Student: The target is the allosteric (dimerisation) domain-containing protein of 2-isopropylmalate synthase LeuA, from Actinomycetota. Its sequence is: MSATPYFTVCGYKVTSERMHEADTQVQAIVEVRIGHNCVRRQATGVGPVHALDNALRACLANDFPELADVRLSDYRVSVVDAGDGTGAEVRVLIESTDGRARWDAGCVSANVLDASFEALCSTAVLGIMRARASVTSVPA

The binder is a nanobody, starting as: QLQLVESGGGLVQAGGSLRLSCTASGSTFGMGWFRQGPGKEREFVAYIFVGSGTIYYADSVKGRFTISRDNAKNTLYLQMNSLKSEDTAVYYCAAERTPSATKQVWGKGTRVTVSS

Computed backbone of the complex, before any changes:
């Protein structure tokens, strides 16, 4: 399982299906653990990363309302070494903002969905941490 | 109550180095450094999550600053190299005691002045 600071990822499933003349149907399931509570949510999207983002946010929304203001401002995927063709590692980079600050999160993987999901998780971690630090700074 | 005590601030010439320390009186989930320059808002510098060891840096300090932690001493460090005048600020240690805490605990700060 992938461990992240505020939550533990139990797993995800993404289905992208286009059959016959139907439009592509995309859904994702994400399961995380927050403290002792397991949270599992399903969401749809226009594509796999959008569905994963929606499902992850649905898992985190109640415990981390800070994420409501976090939005993606850029998403990039690039091949690290083209020698392996479609099996090559890719780098995913997500730039995000909460309207006051910007930050980047990224991951490298041969599976673009794994890299994207890990980058989305890192985006959420940074968004939560930054929001908790944004209060007017008066030292105790 | 968790208390944080910073040290290591001072006056240094541009291009120089300083090492900041922050000792926590108890267990932490995450610890980091923030800074406030003259006339500026407090900004993120670096953060480490104690259990996972995950580290994050602000873009402005990547490659120049290194955060680390001595778990046995509950002490957080910030090694600052290649200092620039824009690094002049009060540096604050901050910590989260638990994953469910909604606010960080803050130290009183240590002043860093980088002279050109």
């Amino acid at each position: 399982m992938s461990a992240t600071p505020y939550f533990t990822v139990c797993g995800y499933k993404v289905t992208s299906e286009r059959m016959h003349e139907a439009d592509t149907q995309v859904q994702a399931i994400v399961e995380v653990r927050i403290g002792h509570n397991c949270v599992r949510r399903q969401a749809t999207g226009v594509g796999p990363v959008h569905a994963l983002d929606n499902a992850l946010r649905a898992c985190l929304a109640n415990d981390f309302p800070e994420l409501a203001d976090v939005r993606l401002s850029d998403y990039r995927v690039s091949v690290v070494d083209a020698g392996d063709g479609t099996g090559a590692e890719v780098r995913v980079l997500i730039e995000s903002t909460d309207g006051r600050a910007r930050w980047d999160a990224g991951c490298v993987s041969a599976n673009v969905l794994d890299a994207s999901f890990e980058a989305l998780c890192s985006t959420a971690v940074l968004g939560i941490m930054r929001a908790r630090a944004s209060v007017t700074s008066v030292p105790a | 109550q968790l208390q944080l005590v910073e040290s290591g601030g001072g006056l240094v010439q541009a291009g120089g180095s300083l090492r900041l320390s922050c000792t926590a009186s108890g267990s932490t989930f995450g610890m980091g450094w923030f800074r406030q320059g003259p006339g500026k808002e407090r900004e993120f510098v670096a953060y480490i999550f104690v259990g996972s060891g995950t580290i994050y840096y602000a873009d402005s300090v990547k490659g120049r600053f290194t955060i680390s932690r001595d778990n046995a001493k509950n002490t957080l460090y910030l090694q600052m190299n290649s200092l620039k005048s824009e690094d002049t600020a009060v540096y604050y240690c901050a910590a989260e005691r638990t994953p469910s805490a909604t606010k960080q605990v803050w130290g009183k700060g240590t002043r860093v002045t980088v002279s050109s």

Where does it sit?

Tutor: Mainly against a target helix carrying V125, L126, M129, R132 and A133, with P5, Y6 and V135 in nearby loops. Numbering runs sequentially along each chain, with no antibody scheme. All structures and binding effects here are computed, not measured. Each round makes swaps in the template, the best design so far.

Student: I'm thinking about A101Y with Q104L for the binder. Worth it?

Tutor: Probably not; binding is predicted to fall sharply. In the template, the backbone of binder A101 hydrogen-bonds to target R132, and binder Q104 rests against target A133. The variant has no reliable pose, so contacts cannot show which swap is responsible.

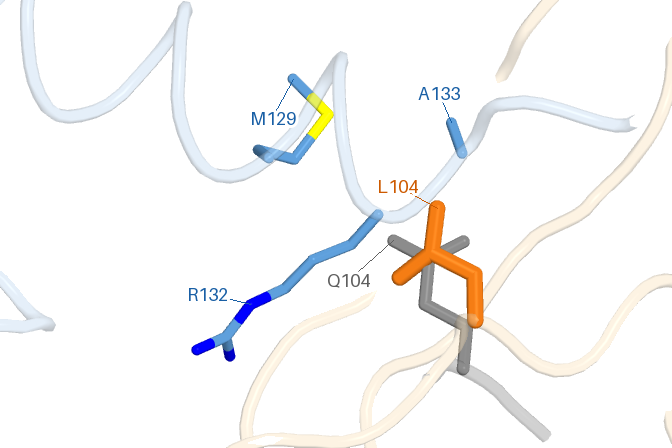
Binder swap Q104L, with the old side chain gray, the new one orange, and target M129, R132 and A133 blue. Here and below, any dashes link polar atoms that lie close in one sampled model; some don't hold up in repeat predictions, and the text doesn't count them.

Student: What happens to binding if we go with Y56F and T98S?

Tutor: It is predicted to improve, and both swaps enter the template. Binder F56 lies against target V125 and L126 as the tyrosine does, while S98 grazes target R132 where threonine has no steady contact. Losing a hydroxyl may suit that greasy patch in this design, but the round does not separate the swaps.

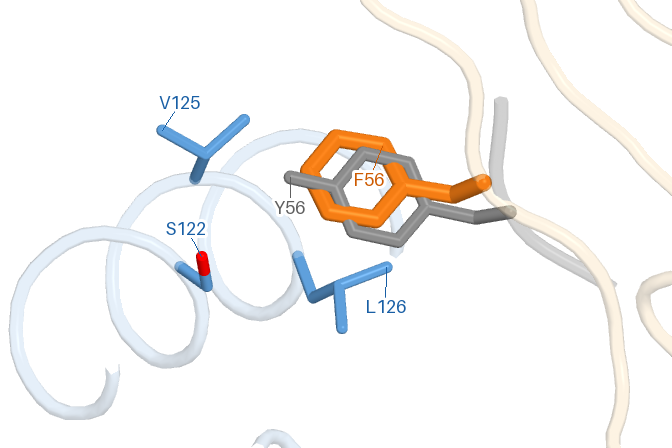
Binder swap Y56F beside target S122, V125 and L126.

Student: Does F56Y with A101P make a better or a worse binder?

Tutor: A much worse one, by prediction. The template's F56 contacts with target V125 and L126, and its A101 backbone bond to target R132, give way to an uncertain placement. Proline may restrict the binder's loop, though the restored hydroxyl could also matter.

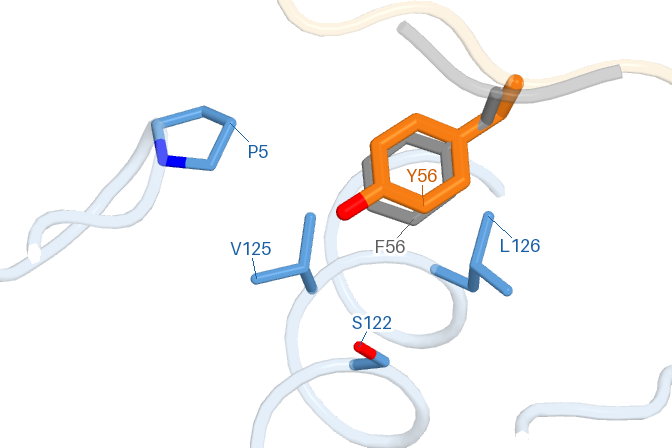
Binder swap F56Y with target P5, S122, V125 and L126.

Student: Is Y47M with E96V worth making?

Tutor: Probably not; a large loss of binding is predicted. Binder Y47 leans on target M129, while E96 touches and hydrogen-bonds to target Y6 and forms a salt bridge with target R132. Valine can make neither polar link, a plausible cause, but two residues change and the variant cannot be placed with confidence.

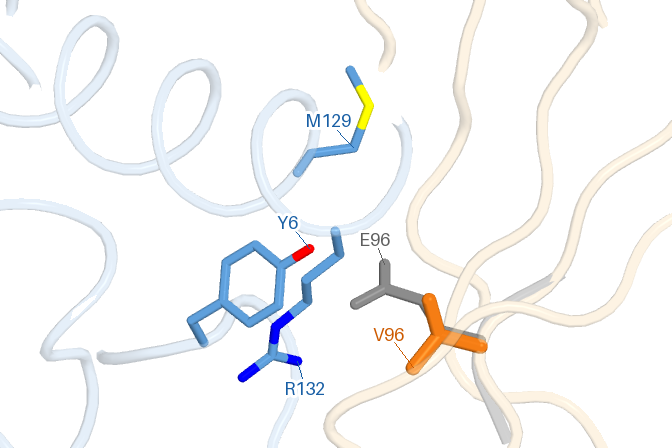
Binder swap E96V, laid onto the template's pose, with target Y6, M129 and R132.

Student: What happens with F29Y alone?

Tutor: Predicted binding gets far weaker. Binder F29 nestles against target P5 and Y6, and with tyrosine no dependable pose emerges. Only a hydroxyl is added, which suggests this spot lacks either room for it or a hydrogen-bond partner.

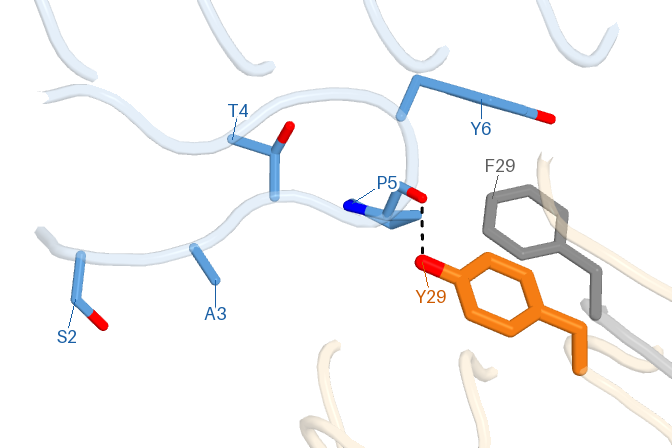
Binder swap F29Y near target S2, A3, T4, P5 and Y6.

Student: Better or worse with S52T and K103Y?

Tutor: A better binder is predicted, and both swaps are carried forward. Binder T52 brushes target A3 as well as the T4 and P5 that serine reaches. Binder Y103 lies on target V135 as lysine does, and a ring may cover that nonpolar side chain better, though neither swap can take sole credit.

Elsewhere, binder T54 gains contact with target P5, and binder Q104 gains a backbone-to-backbone hydrogen bond with target R132. Binder R42 and Y92 let go of target V138, and binder F44 leaves target R130.

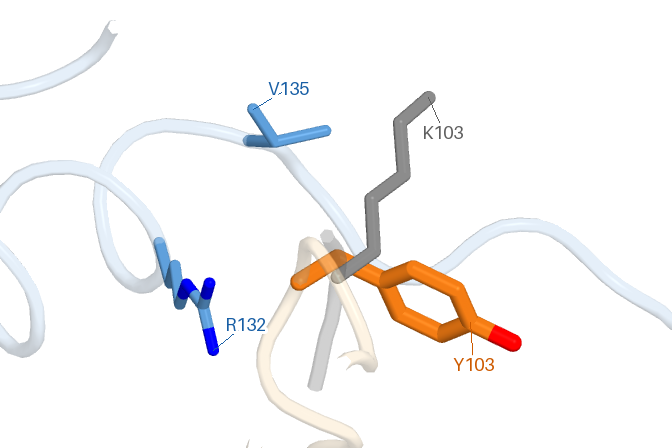
Binder swap K103Y with target R132 and V135.

Student: I'm considering Y47N with E96R. Worth it?

Tutor: Probably not; binding is expected to drop steeply, and no trustworthy pose remains. Asparagine removes the binder ring that meets target M129. Arginine replaces the glutamate linked to target Y6 and R132, so a salt bridge may become a repulsion between positive charges. Either swap could contribute.

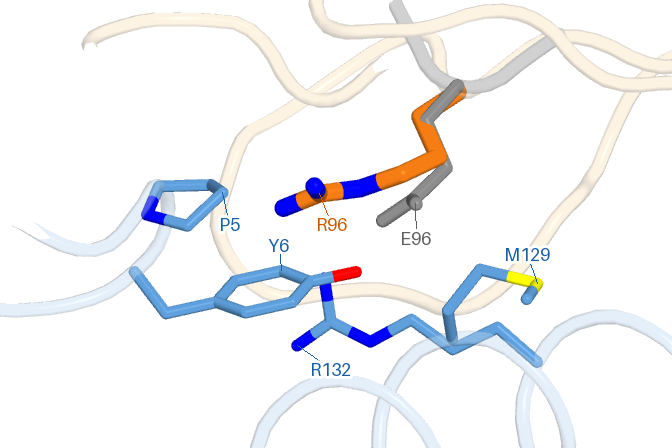
Binder swap E96R, laid onto the template's pose, with target P5, Y6, M129 and R132.

Student: What does F56Y do by itself?

Tutor: Modelled binding gets much weaker. Either ring touches target V125 and L126, and binder F44 even regains target R130, so the contacts don't explain the loss. The single swap does show that this particular template favors phenylalanine.

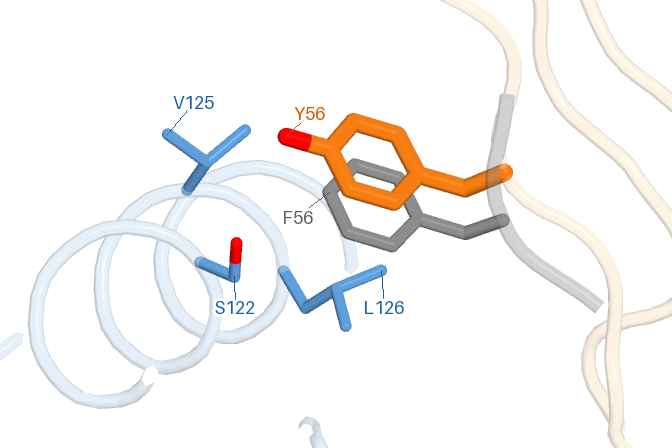
Binder swap F56Y beside target S122, V125 and L126.

Student: Would F49L with T54S be worthwhile?

Tutor: Probably not; predicted binding falls a long way. Binder F49 spans target P5, Y6, V125 and M129, and binder T54 also meets that proline. The variant's position is unresolved. Leucine may be too small to bridge the target's loop and helix, but its effect cannot be separated from the lost methyl at 54.

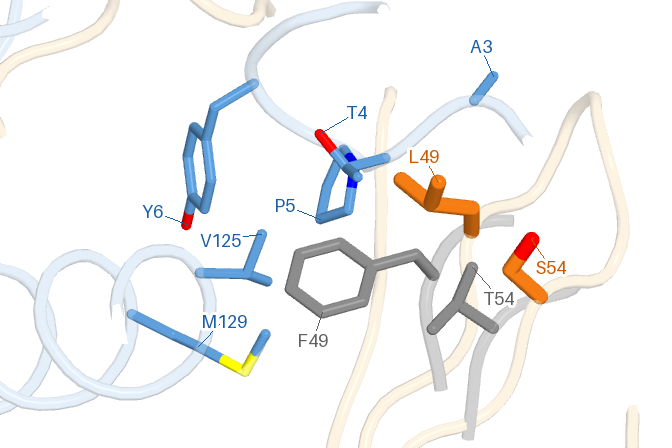
Binder swaps F49L and T54S with target A3, T4, P5, Y6, V125 and M129.

Student: What happens to binding with Q104M?

Tutor: It improves in the prediction, and M104 joins the template. Binder Q104 hydrogen-bonds to the backbones of target M129 and R132 and touches R132 and A133. Methionine gives up those bonds but lies against all three residues, while binder T54 loses target P5. A flexible, nonpolar chain probably fits this helix face well enough to repay the lost bonds.

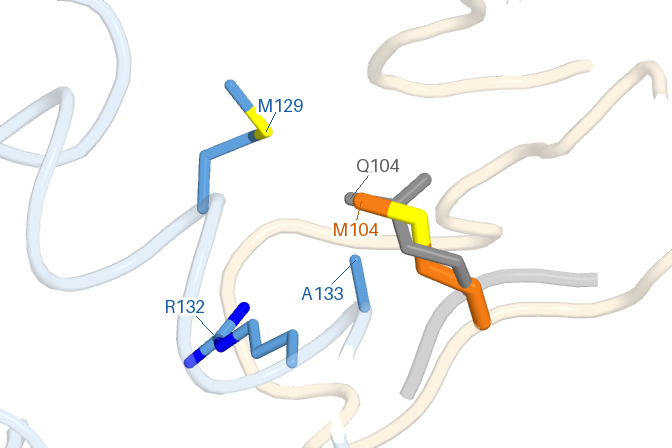
Binder swap Q104M with target M129, R132 and A133.

Student: Does P99V turn it into a better or a worse binder?

Tutor: Neither; predicted binding stays comparable, and the template keeps proline. Binder V99 retains the backbone hydrogen bond to target R132 and adds contact with target Y6. A bond made through the backbone can survive a change of side chain, which may explain the tolerance.

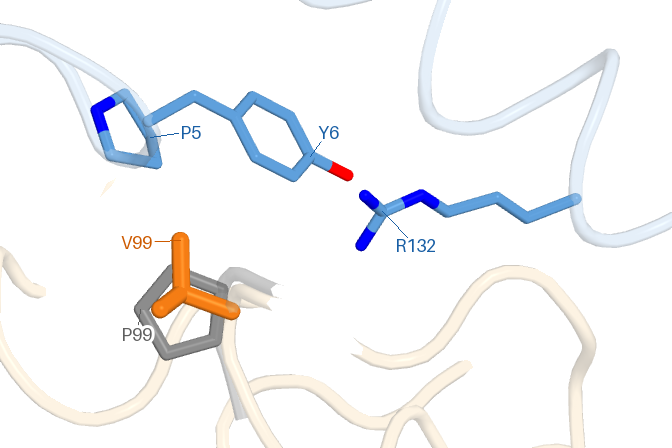
Binder swap P99V with target P5, Y6 and R132.

Student: How about F49Y? Worth it?

Tutor: Not for binding; no real change is expected, so F49 stays. Tyrosine keeps the contacts with target P5, Y6 and V125 and adds a hydrogen bond to Y6. It loses target M129, which binder F34 now touches. The gains and losses may simply cancel.

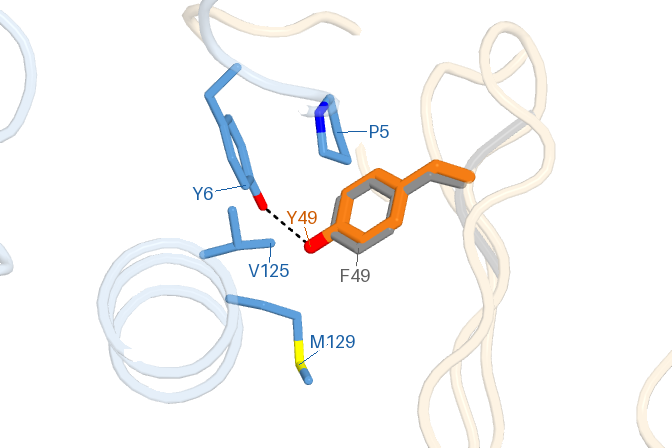
Binder swap F49Y among target P5, Y6, V125 and M129.

Student: What happens if we go with F56W and A101Q?

Tutor: Computed binding gets weaker. Binder W56 keeps target L126 but trades V125 for S122, while Q101 preserves the backbone bond to target R132. The bulkier ring may fit the nonpolar patch less well, although a cost from glutamine cannot be excluded.

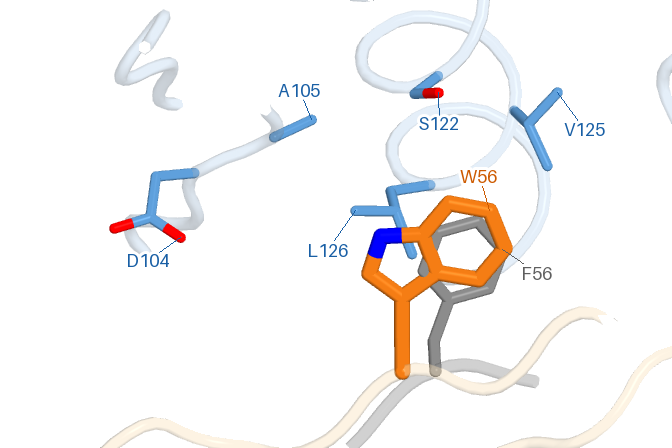
Binder swap F56W with target D104, A105, S122, V125 and L126.

Student: Is the binder better or worse with F56Y and A101S?

Tutor: Neither; it is predicted to be comparable, and the template stands. Binder Y56 still meets target V125 and L126, and S101 keeps the backbone bond to target R132. Since F56Y alone is so costly in the earlier template, its effect seems to depend on context, perhaps on binder S101 or M104. The contacts don't reveal why.

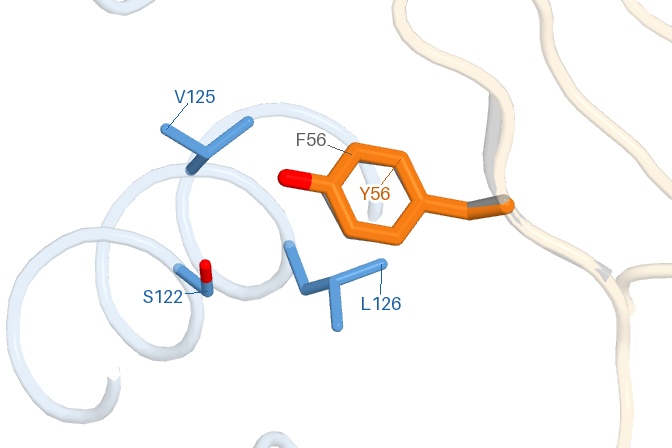
Binder swap F56Y against target S122, V125 and L126.

Student: Is Y47F worth making?

Tutor: Not for binding; it is expected to stay about level, and Y47 remains. Both rings rest on target M129, so the hydroxyl appears to add little.

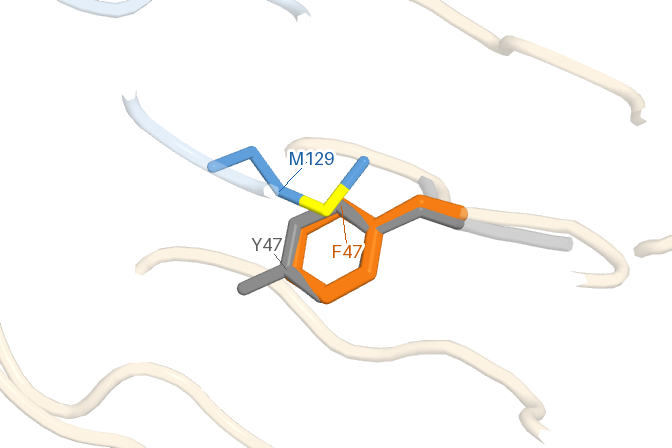
Binder swap Y47F beside target M129.

Student: Which design ranks best overall?

Tutor: The template carrying S52T, Y56F, T98S, K103Y and Q104M. It is predicted to bind far better than the start, and its interface is modelled with confidence. Its sequence is: QLQLVESGGGLVQAGGSLRLSCTASGSTFGMGWFRQGPGKEREFVAYIFVGTGTIFYADSVKGRFTISRDNAKNTLYLQMNSLKSEDTAVYYCAAERSPSATYMVWGKGTRVTVSS

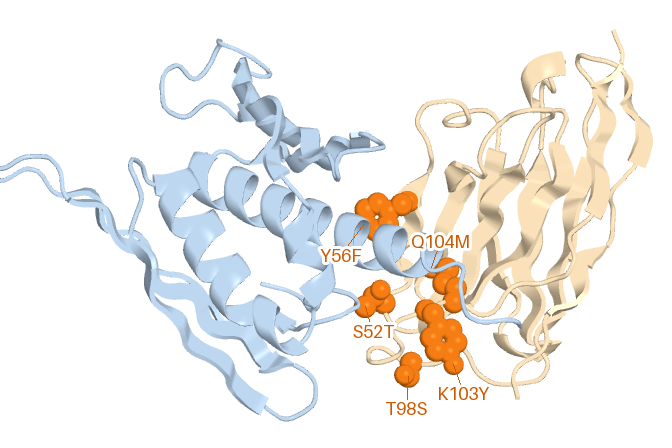
The whole final complex, with the target pale blue, the binder pale orange and the side chains that differ from the start as orange spheres.

Student: So what does this target want from a binder?

Tutor: The predictions favor broad nonpolar cover around a few polar links. Binder F29 and F49 cover target P5 and Y6, with F49 also reaching V125 and M129. Binder F44 and Y47 meet target M129, and binder F34 and W106 meet target A133. Phenylalanine or tyrosine serves at binder 47 and 49, whereas 29 prefers phenylalanine. That is also the safest ring at 56, facing target V125 and L126.

Methionine is favored at binder 104, along the helix. Binder Y103 covers target V135 and V138, though its benefit is seen only together with T52. The polar links run from binder E96 to target Y6 and R132, and from the binder backbone at 99 and 101 to that same arginine.

The predictions argue against tyrosine at binder 29 and, depending on context, at 56. Less certainly, because these swaps come in pairs, they discourage losing the acid at 96 or the rings at 47 and 49, and placing tryptophan at 56, proline or tyrosine at 101, or leucine at 104.